An exposed β-strand poses a particular chemical problem: its backbone needs hydrogen-bond partners, while the side chains around it mix nonpolar surface with charge. Our target, an HTH cro/C1-type domain-containing protein from Azospirillum, presents such a strand beside a group of helices. The binder is a 91-residue miniprotein.

Target sequence: MTAQELIAWRERLGLTQPQAAFALGVSLRGYQKREADGAPIDREAELATRYLEEHPDELPWVLRFTTGRAMRPAGTEGPRATAGVELFSSKEEALSRAFELLAADIRAAPHLRQVGLAGAELDHSKIRALHALQVKTA

Starting binder: QRRRMRLYVEVDENGELRFRFEYDGEVEEFDPTELNSREFRSLMEWFLSEAGFFLREEDGPAPLPAALLAALSDSERRRTIRRWFRRLRRQ

Predicted starting complex, target first:
């Protein structure tokens, strides 16, 4: 697999380089070298690219969120505002993390999306509803 | 698997902008002077693609613009990042 074929694969799936590195289980720097230098991609990674193209439902999940810590009094410890993006191998891991964020800050706005062009989503209102249900049944 | 890939853009207690990348237990912090590194640029492109998606969400408020844009506007070194956020908000 050539560097140009790797770039084309990533673009067909609608992935960024960090998302592609995560999906292939390699470092971001190592992935970027493969795209830039035409370094040979190993057989395992080549098979993974074809597998993921054929099984987009196995692509990772991205959690994005913000927290409104800017409302804390000046001089208070911790960041005043945070915007974060986190990748997970499974929906369940991403959802568990979203629940942690809501437990710490009910005004956090978590959103889950499976990477790729046709990936599933959970908006923050659905995540809040699931969180409320979990808290009630725990 | 063990992995978590995380990218944070934070405004700290002093109003300073911080960028932090975590992957497989390794942590890298970036400052605005690193905007030209290939790694930092790709991380910011990823973050901005998600932020842009966020800003076009019918279902999501984007509190990101208020706090982070305010922090970005106070520094020459942060002006380029502010311009990127503005461009993404228009998409």
């Amino acid at each position: 697999m050539t560097a140009q074929e790797l770039i084309a694969w990533r673009e067909r799936l609608g992935l960024t380089q960090p998302q592609a590195a995560f999906a292939l289980g390699v470092s971001l720097r190592g992935y970027q070298k493969r795209e830039a230098d035409g370094a040979p991609i190993d057989r395992e990674a080549e098979l993974a690219t074809r597998y993921l193209e054929e099984h987009p439902d196995e692509l990772p999940w991205v959690l994005r969120f913000t927290t409104g810590r800017a409302m804390r009094p000046a001089g208070t410890e911790g960041p005043r505002a945070t915007a974060g993006v986190e990748l997970f191998s499974s929906k369940e891991e991403a959802l568990s993390r979203a629940f942690e964020l809501l437990a710490a800050d009910i005004r956090a706005a978590p959103h889950l999306r499976q990477v790729g062009l046709a990936g599933a989503e959970l908006d923050h209102s659905k995540i809040r509803a699931l969180h409320a249900l979990q808290v009630k049944t725990a | 698997q063990r992995r978590r890939m995380r990218l944070y853009v934070e405004v700290d207690e002093n109003g300073e902008l911080r960028f932090r990348f975590e992957y497989d237990g390794e942590v890298e912090e970036f400052d605005p002077t690193e905007l030209n590194s290939r790694e930092f640029r790709s991380l910011m492109e990823w973050f901005l693609s998600e932020a842009g998606f966020f800003l076009r969400e019918e279902d999501g408020p984007a509190p990101l613009p208020a706090a982070l844009l305010a922090a970005l506007s106070d520094s020459e070194r942060r002006r380029t990042i502010r311009r990127w956020f503005r461009r993404l908000r228009r998409q």

All structures and outcomes here are computed, with no affinity measured.

Initially, the binder's first strand pairs through Met5, Leu7, Val9 and Val11 with the target's backbone between Arg80 and Leu87. Its first helix lies against target Pro18, Leu28 and Val85. Each variant is built on, and compared with, the working design, meaning the best so far.

## Variant 1: S37D+A51P+G52L

Following S37D+A51P+G52L, the binder is predicted to bind far less tightly. None of these binder loop residues has a steady target contact beforehand, and the variant cannot be placed confidently. Proline and the loss of glycine both restrict backbone geometry, so the combination may distort the loop.

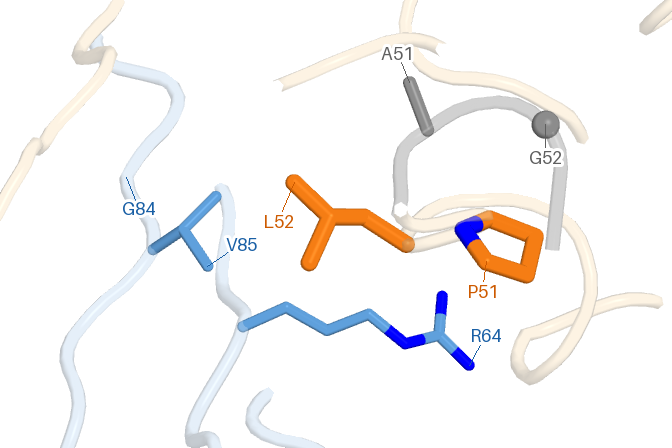
G52L and A51P, overlaid on the earlier pose near target Arg64, Gly84 and Val85, with old side chains gray, new ones orange and target residues blue. In every panel, a dashed line is a polar contact in that particular model; the text goes by what most predictions agree on, which may be fewer bonds.

## Variant 2: L68A+R78F

According to the structural model, L68A+R78F decreases binding. The changes fall in the binder's second and third helices, where neither original residue steadily touches the target. No reliable pose emerges, and the contacts do not explain why.

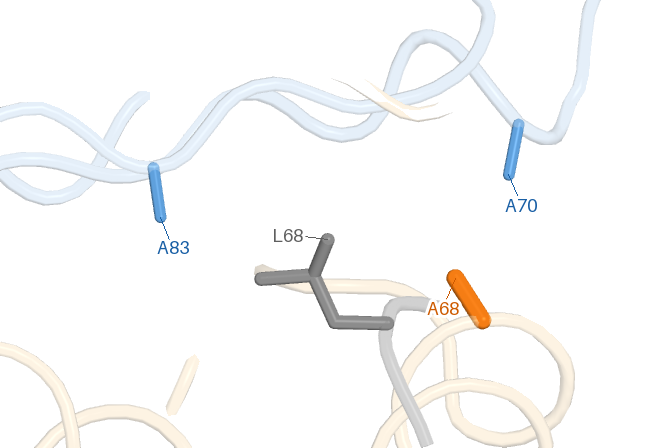
L68A, overlaid on the earlier pose, with target Ala70 and Ala83.

## Variant 3: W46D+A51P

The W46D+A51P variant is expected to bind worse. Binder Trp46 spreads its ring across target Thr16, Pro18, Gln19, Val85 and Leu87. Aspartate is small, charged and costly to bury, which plausibly explains why docking becomes uncertain, although the proline arrives with it.

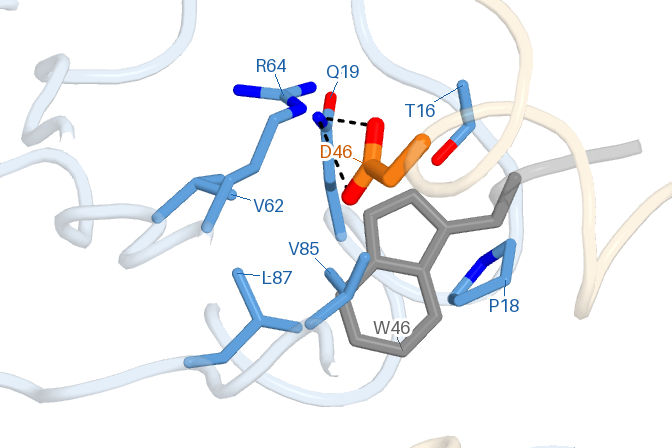
W46D among target Thr16, Pro18, Gln19, Val62, Arg64, Val85 and Leu87.

## Variant 4: F21Y+L68A

F21Y+L68A likely favors complex formation. On the binder's second strand, Phe21 packs against target Leu28, whereas Tyr21 only grazes it. Binder position 68 remains out of contact. The pose shifts, giving binder Arg6 a salt bridge to target Glu86 while binder Arg3 and Tyr23 lose their packing against target Phe22. Neither change's own contacts explain the gain, but both enter the working design.

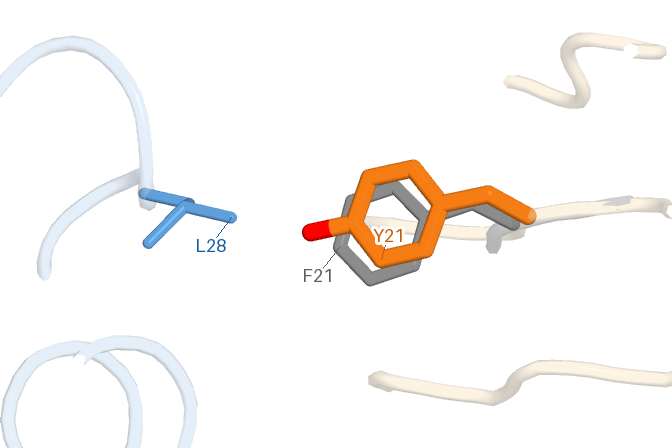
F21Y beside target Leu28.

## Variant 5: R2Y+Y8A+E50T

The predicted effect of R2Y+Y8A+E50T is detrimental. At binder position 2, tyrosine packs against target Phe88 and Glu93 but forfeits arginine's salt bridge to Glu93. Binder Ala8 loses tyrosine's contacts with target Phe65 and Glu86. Binder Thr50 still touches target Val85, but gives up glutamate's packing against Val62, hydrogen bond to Gln19 and salt bridge to Arg113. These losses may together outweigh the new contacts.

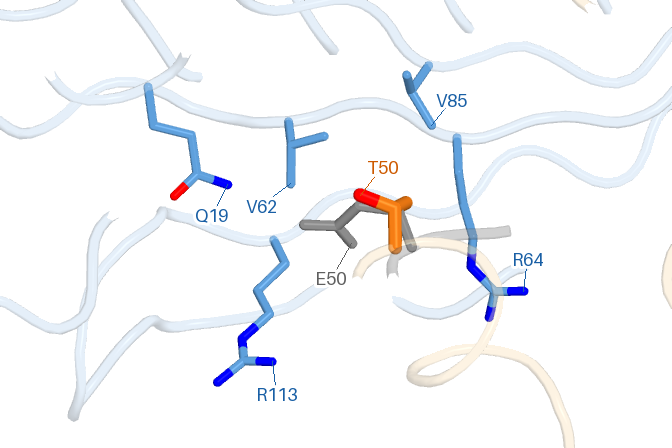
E50T with target Gln19, Val62, Arg64, Val85 and Arg113.

## Variant 6: M5W+E50D

The computed call for M5W+E50D is a large loss, with no dependable pose. Binder Met5 fits its flexible side chain among target Pro18, Phe22 and Leu87, where a rigid tryptophan may be too bulky. Aspartate keeps the charge of binder Glu50 but shortens its reach toward target Arg113. Either could be responsible.

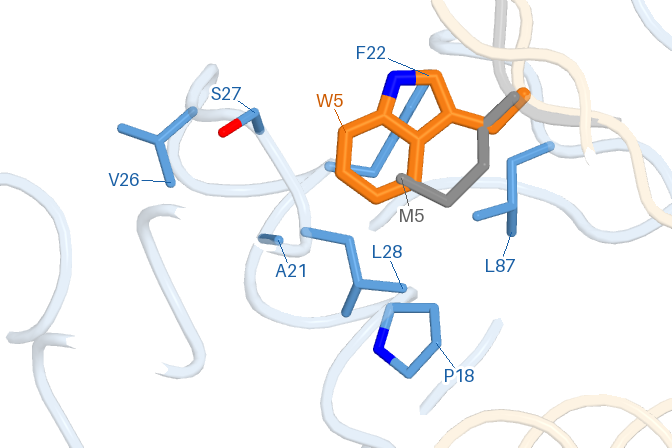
M5W with target Pro18, Ala21, Phe22, Val26, Ser27, Leu28 and Leu87.

## Variant 7: E39Q+F47Y+F53M

With E39Q+F47Y+F53M, predicted binding is much weaker, and the binder's position is unresolved. Glutamine removes the charge that pairs binder Glu39 with target Arg29. Tyrosine adds a hydroxyl where binder Phe47 meets nonpolar target Ala83 and Val85, and methionine replaces the ring that binder Phe53 rests against target Arg64. Their individual costs cannot be separated.

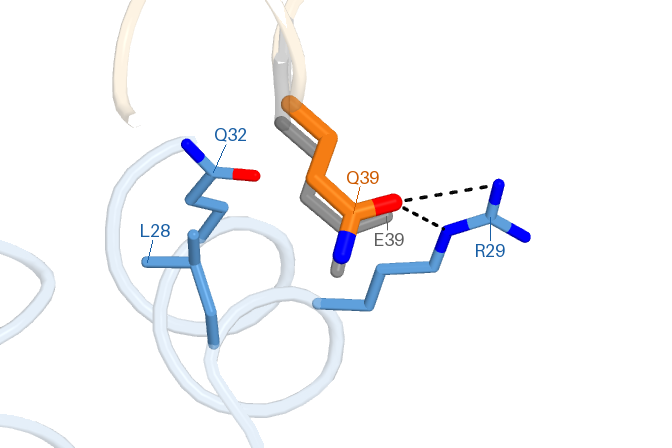
E39Q near target Leu28, Arg29 and Gln32.

## Variant 8: E39I+L43F

In the model, E39I+L43F sharply decreases binding and leaves no trustworthy pose. Isoleucine cannot reproduce the salt bridge from binder Glu39 to target Arg29. One helical turn away, phenylalanine may crowd the space binder Leu43 fills against target Pro18 and Leu28.

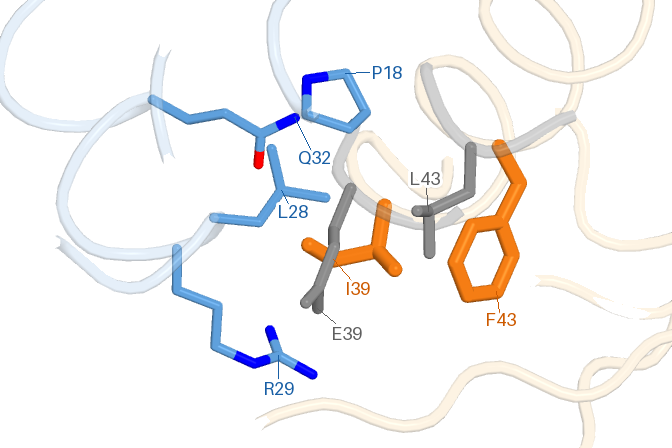
E39I and L43F facing target Pro18, Leu28, Arg29 and Gln32.

## Variant 9: Y21E+Y23L+E50Y

For Y21E+Y23L+E50Y, the prediction is far worse binding, without a settled placement. Binder Tyr23 hydrogen-bonds to the backbone of target Val26 and Ser27, which a leucine side chain cannot do. Binder position 21 acquires a charge near nonpolar target Leu28, while position 50 loses the charge that complements target Arg113. All could contribute.

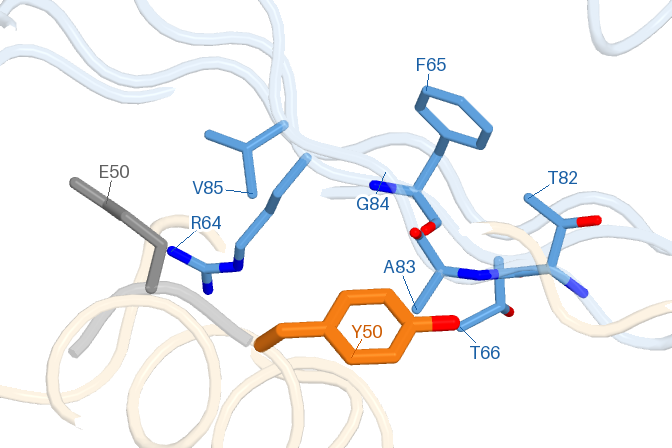
E50Y, overlaid on the earlier pose, with target Arg64, Phe65, Thr66, Thr82, Ala83, Gly84 and Val85.

## Variant 10: E13M+L43I

E13M+L43I likely disfavors complex formation. Binder loop position 13 only brushes the target with either side chain. Binder Ile43 retains target Leu28 but loses leucine's contact with Pro18, suggesting that side-chain shape matters here. Binder Arg2 also loses its salt bridge to target Glu93.

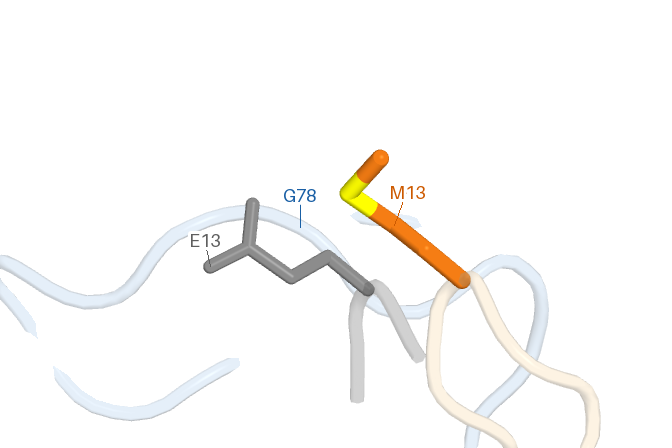
E13M beside target Gly78.

## Variant 11: L55S+P65E+A70L

The modelled effect of L55S+P65E+A70L is roughly neutral. These binder positions, two in loops and one in the second helix, make no lasting target contact before or after, which may explain the tolerance. The changes are not carried forward.

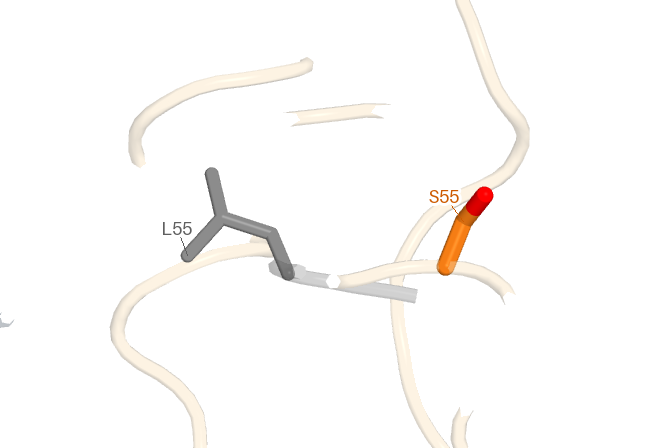
L55S, with the old binder overlaid on the new pose and no target residue close enough to draw.

## Variant 12: E28R+F47L+A51P

The prediction for E28R+F47L+A51P is a gain. Locally, that is surprising: binder Arg28 trades a salt bridge with target Arg29 for like-charge proximity, Leu47 loses phenylalanine's packing against target Ala83 and Val85, and Pro51 makes no steady contact. The pose shifts, however, bringing binder Tyr8 against target Thr82 and binder Leu88 against target Ala81. Reseating may account for the gain, and all three changes join the working design. Proline at 51, also present in variants 1 and 3, is thus tolerable in this setting.

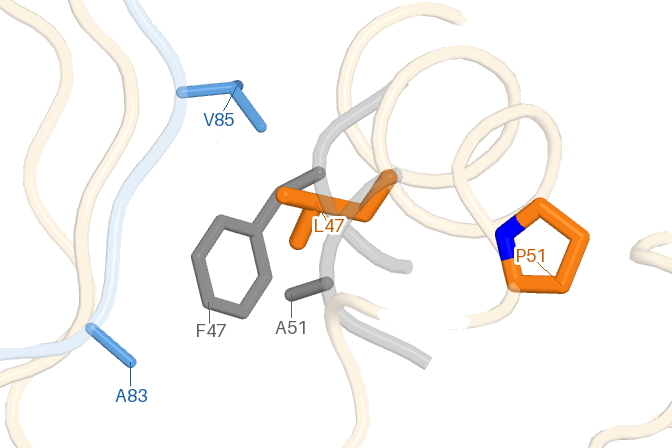
F47L and A51P near target Ala83 and Val85.

## Variant 13: R4K+M5N+Y8T

After R4K+M5N+Y8T, the binder is expected to bind much less tightly, and its pose is uncertain. Lysine preserves the charge with which binder Arg4 engages target Glu86, and threonine shrinks the side chain resting on target Thr82. Asparagine seems the likeliest problem, replacing binder Met5 with a short polar group amid target Pro18, Phe22 and Leu87.

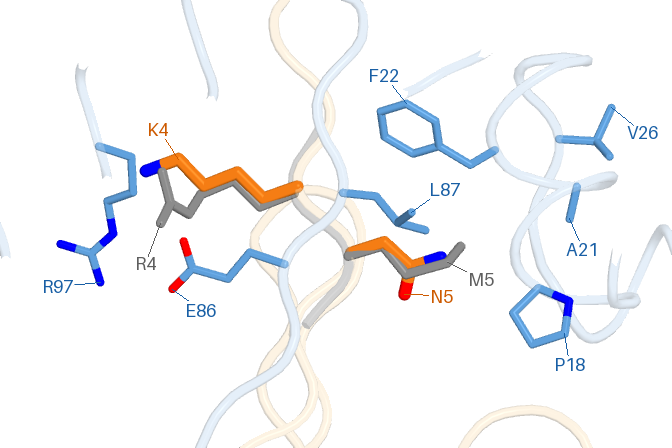
M5N and R4K with target Pro18, Ala21, Phe22, Val26, Glu86, Leu87 and Arg97.

## Variant 14: W46D+R56F

The model indicates that W46D+R56F greatly decreases binding, yielding no credible pose. Binder Arg56 has no steady target contact, whereas Trp46 covers target Pro18, Gln19, Val85 and Leu87. Aspartate at 46 has now fared poorly with two different partners, pointing toward the lost ring as the cause.

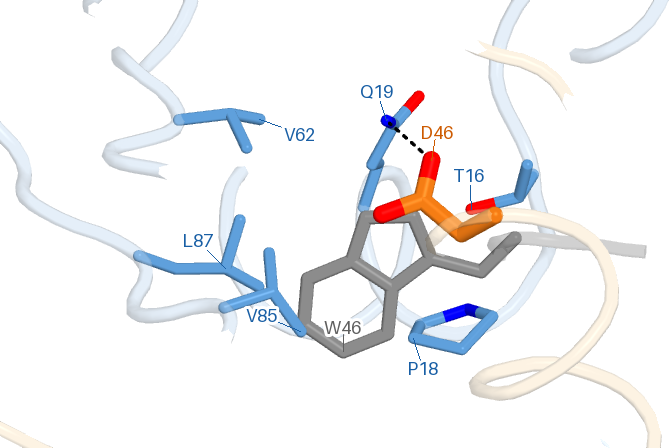
W46D against target Thr16, Pro18, Gln19, Val62, Val85 and Leu87.

## Variant 15: E39L+W46E+L72S

The E39L+W46E+L72S variant is predicted to bind far worse, and cannot be docked reliably. Binder Glu39 now only packs against target Leu28, and Leu72 lies outside the interface. Glutamate at binder position 46 reaches further than aspartate, but presumably also suits the largely nonpolar patch poorly.

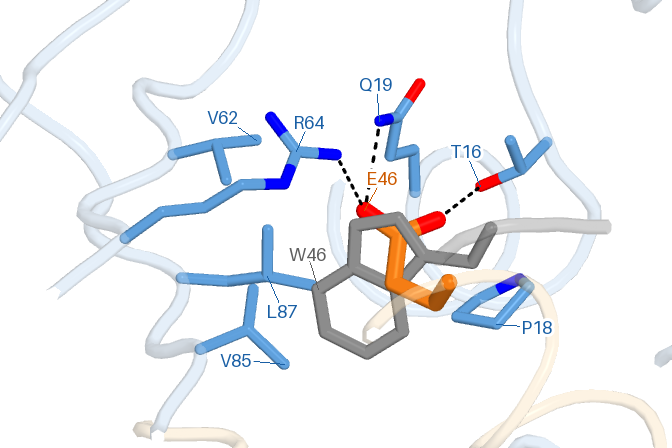
W46E among target Thr16, Pro18, Gln19, Val62, Arg64, Val85 and Leu87.

## Variant 16: Y8T+F54S

Y8T+F54S likely favors association. Binder Thr8 exchanges tyrosine's packing against target Thr82 for glancing contact with Phe65, Ala83 and Gly84. Binder Ser54 skims target Thr66 and Ala83, where phenylalanine had no steady contact. Elsewhere, binder Arg3 gains packing and a backbone hydrogen bond at target Phe22, and binder Arg2 switches its salt bridge from target Glu93 to Glu100. Smaller side chains may let the binder settle better, though neither change is isolated. Both are kept.

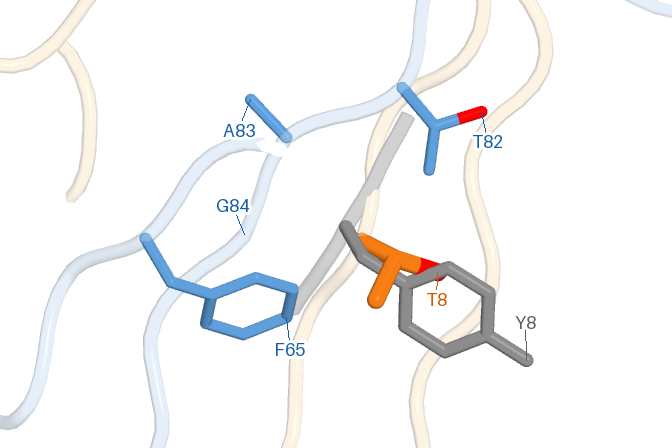
Y8T near target Phe65, Thr82, Ala83 and Gly84.

## What this target asks of a binder

Variant 16 is the best overall, combining Y8T, F21Y, E28R, F47L, A51P, F54S and L68A. It has a confidently modelled interface and is predicted to bind far better than the start.

Final binder: QRRRMRLTVEVDENGELRFRYEYDGEVREFDPTELNSREFRSLMEWLLSEPGFSLREEDGPAPLPAAALAALSDSERRRTIRRWFRRLRRQ

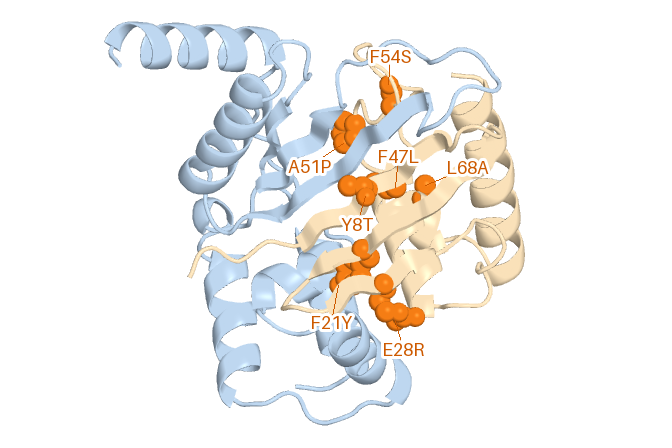
The final complex, with the target pale blue, the binder pale orange and side chains that differ from the start as orange spheres.

The predictions favor a binder strand whose positions 5, 7 and 9 pair with the backbone of target Leu87, Val85 and Ala83. Around it, they favor flexible, nonpolar Met5 against target Pro18, Phe22 and Leu87, broad aromatic Trp46 over target Pro18, Val85 and Leu87, and Leu43 spanning target Pro18 and Leu28. Binder Tyr21 and Tyr23 add aromatic packing against target Leu28 and Phe22.

Complementary charges border this core: binder Arg2 meets target Glu100, Arg4 and Arg6 meet Glu86, and binder Glu39 and Glu50 meet target Arg29 and Arg113. Yet the favored design gives up the salt bridge at binder position 28, and accepts smaller side chains at 8, 47 and 54.

Since changes always come in groups, positional lessons remain inferences. The predictions argue most consistently against an acidic residue at binder position 46, a bulky or short polar one at 5, a reshaped side chain at 43, and replacing the glutamates at 39 and 50.